Scientist: How does an antibody grip a surface where greasy side chains lie among charged ones? It has to cover the former without stripping the latter of water and leaving them unpaired. That is the problem on this ABM domain-containing protein from Bacilli.

Target: MIIVNAKFFIKDEKREEFLKDAAELIAASKQEAGCLAYDLYEAVLSENAFVMIENWASLEAIEKHNTNPLLLAFAQNISNYSLKKPELHIVEKGEK

Starting antibody Fv: VH: QVQLVQSGAEVKKPGSSVKVSCKASGYTSILYRISWVRQAPGQGLEYLGIITPETGNTNYNEKFKGRVTITADKSTSTAYMELSSLRSEDTAVYYCARSILRGTNPGGALDVWGQGTMVTVSS VL: DVVMTQSPLSLPVTLGQPASISCRSSQSLDQDWYFPSLYWFQQRPGQSPRRLIYEDSKRDSGVPDRFSGSGSGTDFTLKISRVEAEDVGVYYCMQSSLYSLTFGQGTKLEIK

Predicted complex (target, then binder):
Amino acid sequence: MIIVNAKFFIKDEKREEFLKDAAELIAASKQEAGCLAYDLYEAVLSENAFVMIENWASLEAIEKHNTNPLLLAFAQNISNYSLKKPELHIVEKGEK
Amino acid sequence: QVQLVQSGAEVKKPGSSVKVSCKASGYTSILYRISWVRQAPGQGLEYLGIITPETGNTNYNEKFKGRVTITADKSTSTAYMELSSLRSEDTAVYYCARSILRGTNPGGALDVWGQGTMVTVSS
Amino acid sequence: DVVMTQSPLSLPVTLGQPASISCRSSQSLDQDWYFPSLYWFQQRPGQSPRRLIYEDSKRDSGVPDRFSGSGSGTDFTLKISRVEAEDVGVYYCMQSSLYSLTFGQGTKLEIK
């Protein structure tokens, strides 16, 4: 299992647009083969700081997700929502 | 320690092919890629392409697309770069280098380099 | 393709003095295609390249703190606060994203 955390730092005036687009991405990503979790969380003490917590069965599943046109469209818009670059953290949990 | 050990120097004739190997040893996660970079004598660094050994997925510098083939054997933790239709201007030191996906280690491109493989193309 | 342009290409420096190397990209690295980032490498004479700086400004483990990276967008800088004899070599900037990886031309640092 592979864990992916994508942190986003969102402009206040872009919050609603970001959440709408993120909801569409979440719905589509949950339908992908090998997607075990794909959910967005907000920091309670830091408004507009978000993390997408993703769990994937394999690296193959992640690489296929990274070519998904919906993800690419979301990624192209991310700078428009963001105060700064997103942070991406990926780890392999335990055994392969 | 993670190490990348490359195959030995090669002398080739124009029009032939060369295949350089790069064996990873030490701690190895599936969350890595192997890049190939060359350096002609007295010149700068030039990227050739990348492979994800776990999946076999590749990406190539457009300049070399059609002449370069990058493969991997994950059972031996070895990546290969093959360059075909060799010319004298392909004379260079060829490096492999690791890129890891970041979460628990310094992430990003080319954090560990092989020792280099000299390829000489001469008539 | 993203073109990386370094300045200067040759940098003679007196021991103990600061040094600064500029790197400019033809496109902004703030585009979020797959988190394009700026890297700095050192190549000592006769050696493989060694990564110094990753993700624009982060220093690799074991790299002396006299090395620092800064910049954003299209303009990036590597600084050496006090040049030592072991710093002789060629320095490369590099951009890396999912679809491309490009080096600058290199800057040869020499002790004068």

Colleague: The structures and binding outcomes here are all predictions, with no affinity measurements behind them. Numbering is sequential along each chain. Initially, heavy-chain L31 rests on target I2, I90, V91 and E92, while heavy-chain T52, T55 and N57 hydrogen-bond to target E63. Light-chain D56 pairs with target K85.

Scientist: What does heavy-chain I100E do? That CDR-H3 isoleucine has no stable target contact.

Colleague: Predicted affinity rises, and the swap is kept. The glutamate finds no steady partner either, and light-chain Y34 stops packing against target N66, so the contacts don't explain the gain.

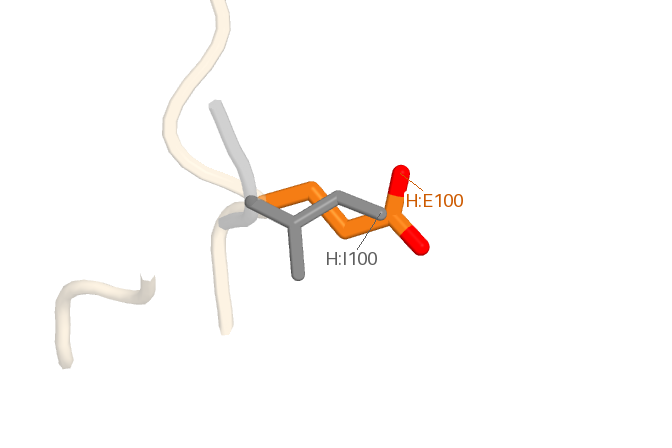
Heavy-chain I100E, old side chain gray and new orange, with no target residue (blue in other close-ups) near enough to draw. Dashes in these pictures mark polar contacts in a single prediction; only those that persist from model to model count as bonds in the text.

Scientist: And heavy-chain G103W? The glycine just grazes target L88 and I90.

Colleague: This mutant is predicted to bind more weakly than the best design so far. Tryptophan reaches target H89, but the loop may need glycine's smallness or flexibility beside that strand.

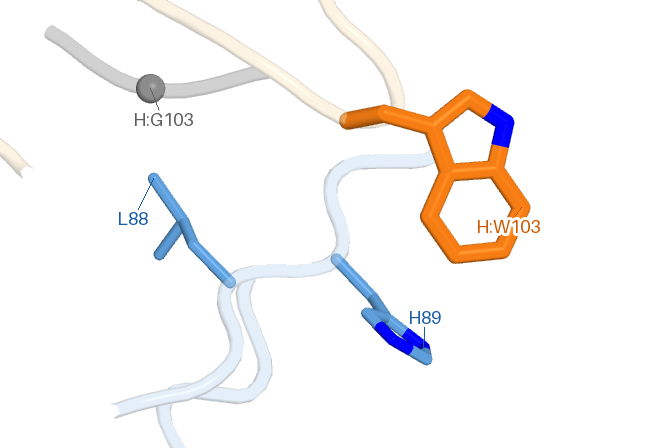
Heavy-chain G103W near target L88 and H89, with the old binder overlaid on the new pose.

Scientist: What about heavy-chain R33Q/light-chain F35W? The arginine brushes target E63, and the phenylalanine lies against target K85 and P86.

Colleague: Predicted affinity is about unchanged, so neither stays. Glutamine makes no lasting contact, while tryptophan adds target I78, S79 and K84. CDR-H3 gains backbone hydrogen bonds, but heavy-chain S29 and L101 lose contacts, perhaps cancelling the benefit.

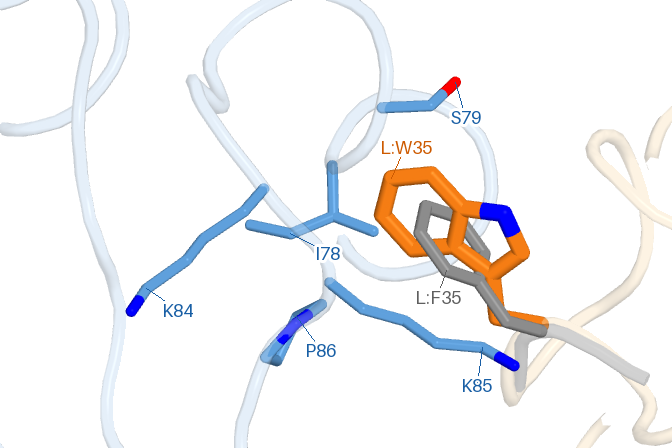
Light-chain F35W among target I78, S79, K84, K85 and P86.

Scientist: Heavy-chain T52, in CDR-H2, touches and hydrogen-bonds to target E63. What happens with T52Y?

Colleague: Predicted affinity falls sharply, and no reliable bound arrangement emerges. The ring is probably too large to put its hydroxyl where threonine's sits.

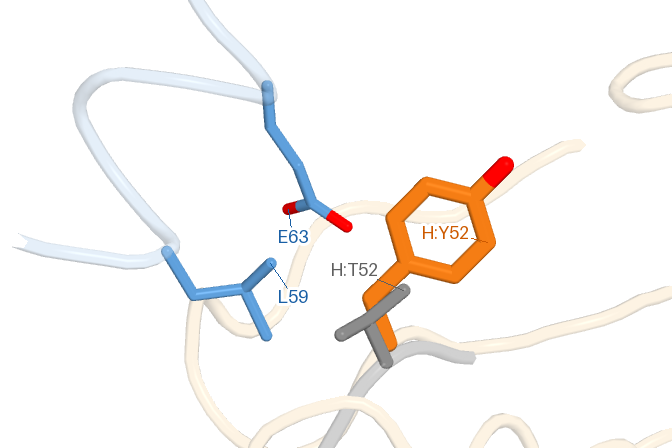
Heavy-chain T52Y overlaid on the earlier pose, beside target L59 and E63.

Scientist: And heavy-chain T55R? That threonine fits against target L59, E60 and E63, hydrogen-bonding to E63.

Colleague: It is predicted to bind far more weakly, with no convincing placement on the target. Arginine looks complementary to an acidic helix, but a short side chain's fit apparently matters more than charge.

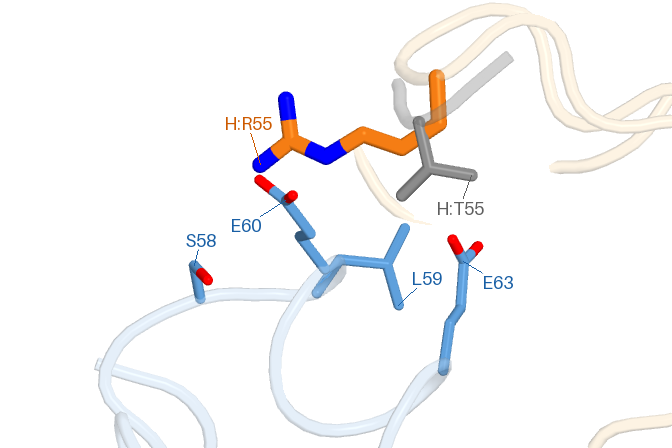
Heavy-chain T55R with target S58, L59, E60 and E63.

Scientist: How about heavy-chain T52S, trimming a methyl from the other threonine bonded to target E63?

Colleague: Predicted affinity holds roughly level, and threonine stays. Serine preserves the hydrogen bond, suggesting that a small hydroxyl-bearing residue is enough.

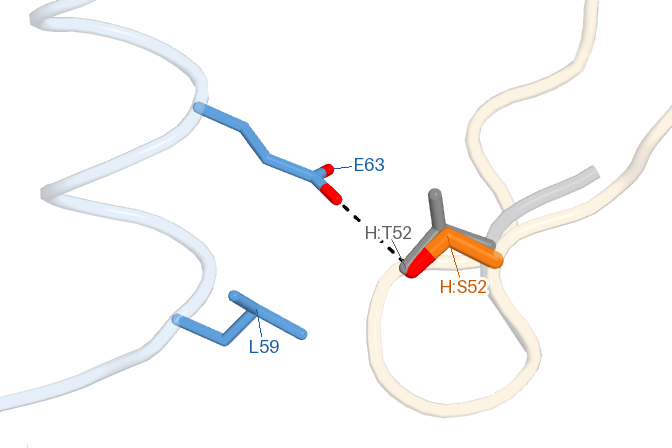
Heavy-chain T52S beside target L59 and E63.

Scientist: What of heavy-chain S29Y/light-chain S57D? The first serine hydrogen-bonds to target E92 and touches E95; the second has no regular target partner.

Colleague: Predicted affinity falls steeply, and the complex becomes too uncertain to read. Tyrosine might crowd the site, or aspartate might disturb CDR-L2, but their effects can't be separated.

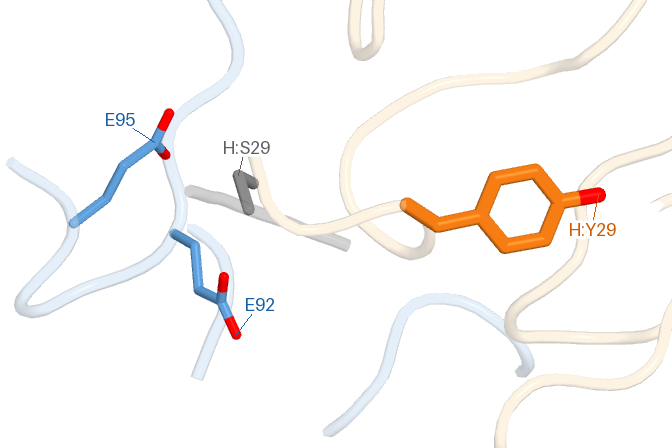
Heavy-chain S29Y overlaid on the earlier pose, near target E92 and E95.

Scientist: And heavy-chain S29H/T55I, changing that serine by target E92 and E95, and the threonine by target L59, E60 and E63?

Colleague: The pair is predicted to bind more weakly. Histidine only skims target E92. Isoleucine touches target E63 but cannot hydrogen-bond through its side chain, and heavy-chain T52 loses its hold there too. Leaving that carboxylate short of partners is plausibly costly, though either swap could contribute.

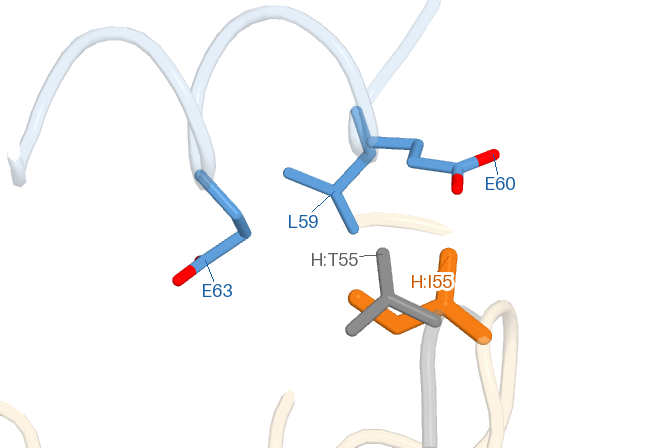
Heavy-chain T55I with target L59, E60 and E63.

Scientist: What about heavy-chain L31T/T52K? The leucine nestles among target I2, L59, I90, V91 and E92, and the threonine bonds to target E63.

Colleague: This mutant is predicted to bind much more weakly, and its position on the target is unresolved. Threonine may cover the hydrophobic patch poorly, and lysine may be too long; neither can be singled out.

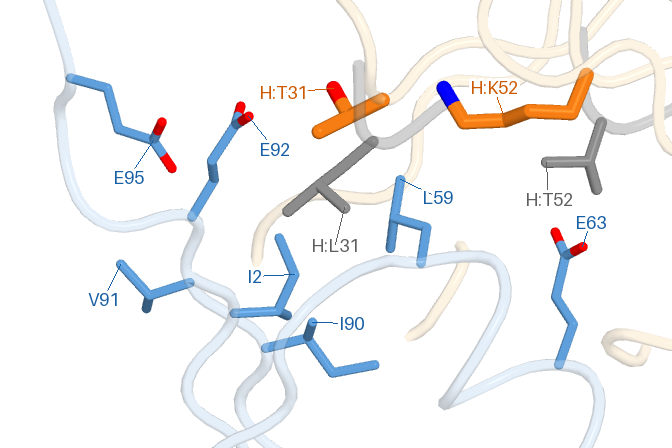
Heavy-chain L31T/T52K amid target I2, L59, E63, I90, V91 and E92.

Scientist: In CDR-L1, light-chain W33 currently contacts target A6, F8, A75 and I78. What does W33V do?

Colleague: Predicted affinity hardly moves, so tryptophan remains. Valine retains only target A75. CDR-H3 gains backbone hydrogen bonds and a salt bridge, which may compensate.

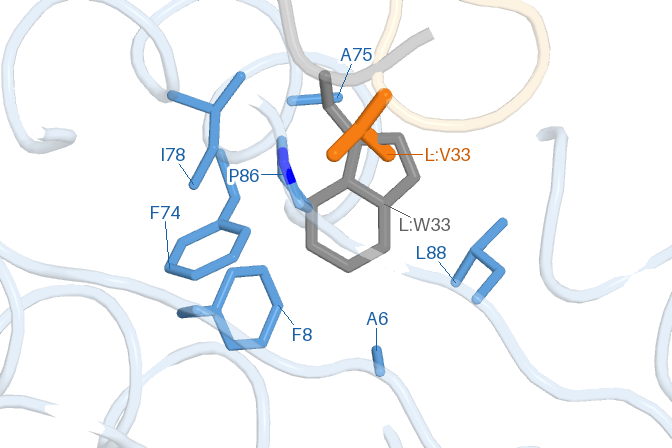
Light-chain W33V near target A6, F8, A75 and I78.

Scientist: And next door, light-chain D32N? The aspartate lightly touches target A75 and Q76.

Colleague: It is predicted to bind more tightly and becomes the best design so far. Asparagine merely grazes target A75. Heavy-chain R102 gains a salt bridge to target E95, heavy-chain G103 a backbone hydrogen bond to target I90, and heavy-chain P106 contact with target L88, while heavy-chain S29 and L101 lose contacts. Removing a charge may ease the loop's approach, but the link is indirect.

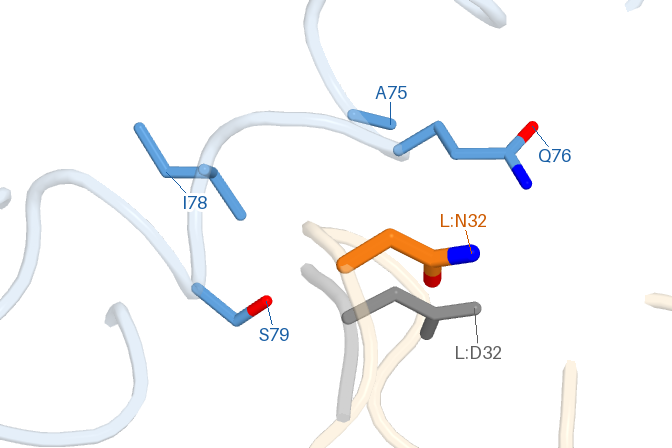
Light-chain D32N beside target A75, Q76, I78 and S79.

Scientist: What about heavy-chain P106I/light-chain P36S? The first proline leans on target L88; the second's backbone hydrogen-bonds to target K85.

Colleague: Predicted affinity rises, and both carry forward. Isoleucine covers target L88 and I90, serine preserves the backbone bond, and light-chain W33 gains contact with target I78, S79 and S82. Broader hydrophobic coverage or freer loops could be responsible, so neither swap gets sole credit.

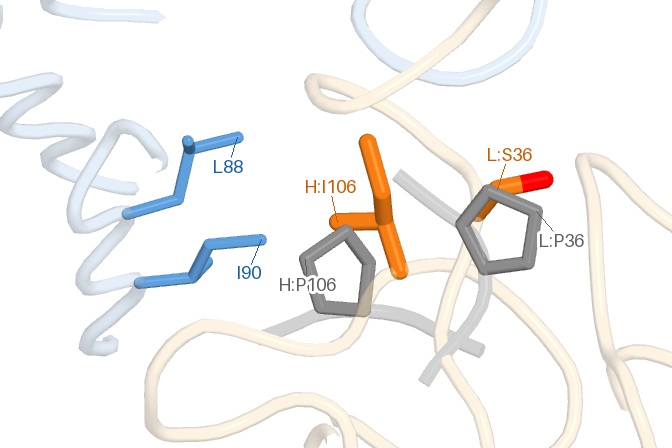
Heavy-chain P106I/light-chain P36S, with target L88 and I90.

Scientist: Light-chain D30 hydrogen-bonds through its backbone to target S79. And D30E?

Colleague: Predicted binding is much the same, and aspartate stays. Glutamate makes the same bond, which presumably depends little on side-chain length.

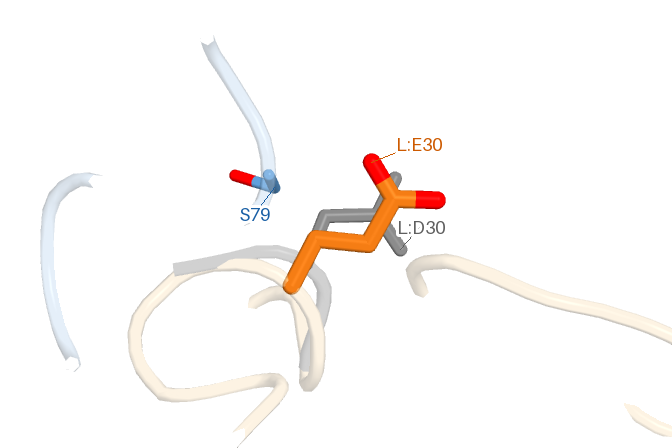
Light-chain D30E beside target S79.

Scientist: How does light-chain Y34G/F35Y fare? The tyrosine now sits against target F8, L71, A75, I78 and L88, and the phenylalanine against target L71 and A75.

Colleague: Predicted affinity falls a long way. Glycine has no persistent contact, and the new tyrosine keeps only target A75. Uncovering that hydrophobic patch is a likely cause, although the swaps aren't isolated.

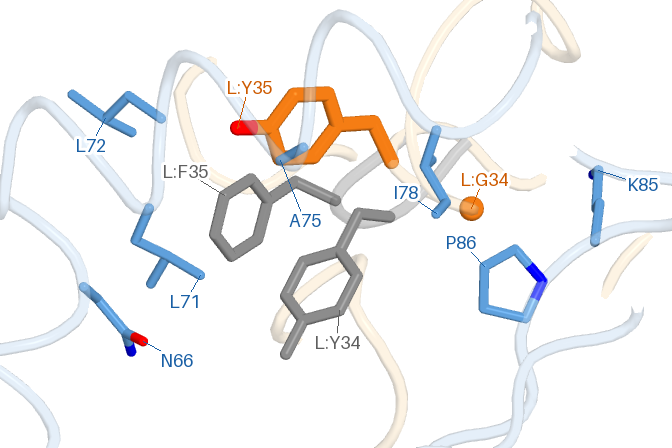
Light-chain Y34G/F35Y near target N66, L71, L72, A75 and I78.

Scientist: And heavy-chain S29Q/T52H? The serine now just brushes target E92 and E95; the threonine touches target L59 and bonds to E63.

Colleague: The mutant is predicted to bind far more weakly. Glutamine has no stable contact. Histidine keeps target L59 and the E63 bond, but heavy-chain L31 loses target I2, L59 and E92. Added bulk at either position may dislodge that leucine.

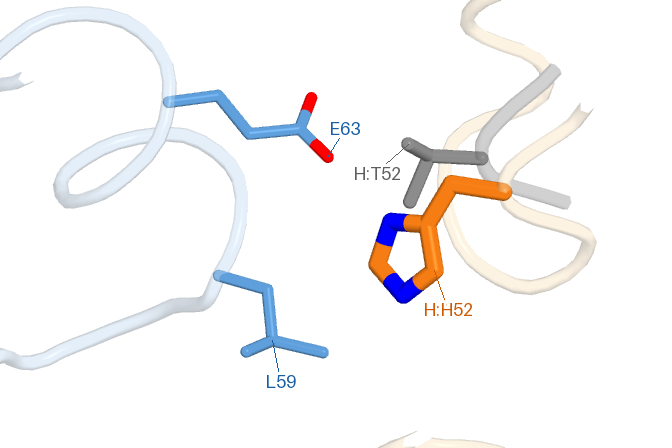
Heavy-chain T52H beside target L59 and E63.

Scientist: Which design is best overall?

Colleague: The one with heavy-chain I100E/P106I and light-chain D32N/P36S. It is predicted to bind far more tightly than the start, with a confidently modelled interface.

Final design: VH: QVQLVQSGAEVKKPGSSVKVSCKASGYTSILYRISWVRQAPGQGLEYLGIITPETGNTNYNEKFKGRVTITADKSTSTAYMELSSLRSEDTAVYYCARSELRGTNIGGALDVWGQGTMVTVSS VL: DVVMTQSPLSLPVTLGQPASISCRSSQSLDQNWYFSSLYWFQQRPGQSPRRLIYEDSKRDSGVPDRFSGSGSGTDFTLKISRVEAEDVGVYYCMQSSLYSLTFGQGTKLEIK

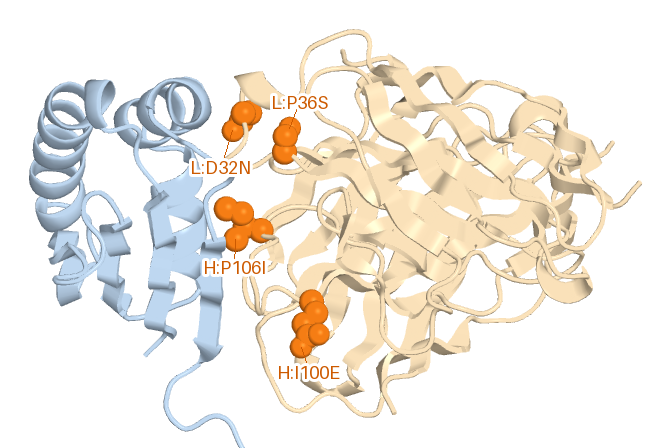
The whole final complex, target pale blue and binder pale orange, with side chains changed from the start as orange spheres.

Scientist: So what does this target want from a binder?

Colleague: The predictions favor short hydrogen-bond donors around target E63: threonine or serine at heavy-chain 52 and threonine at 55, accompanied by heavy-chain N57 and a salt bridge from heavy-chain R33. They favor hydrophobic cover too, with heavy-chain L31 and I106 over the strand bearing target I90, and light-chain Y34's ring against target F8, L71 and I78, though that evidence comes from paired swaps. Heavy-chain R102 and light-chain D56 supply opposite charges for target E95 and K85.

Neutral asparagine is preferred to aspartate at light-chain 32, and glutamate to isoleucine at heavy-chain 100, the latter for no visible reason. The predictions argue against bulky residues at heavy-chain 52, 55 and 103, and less certainly against enlarging heavy-chain S29 or shrinking heavy-chain L31 or light-chain Y34.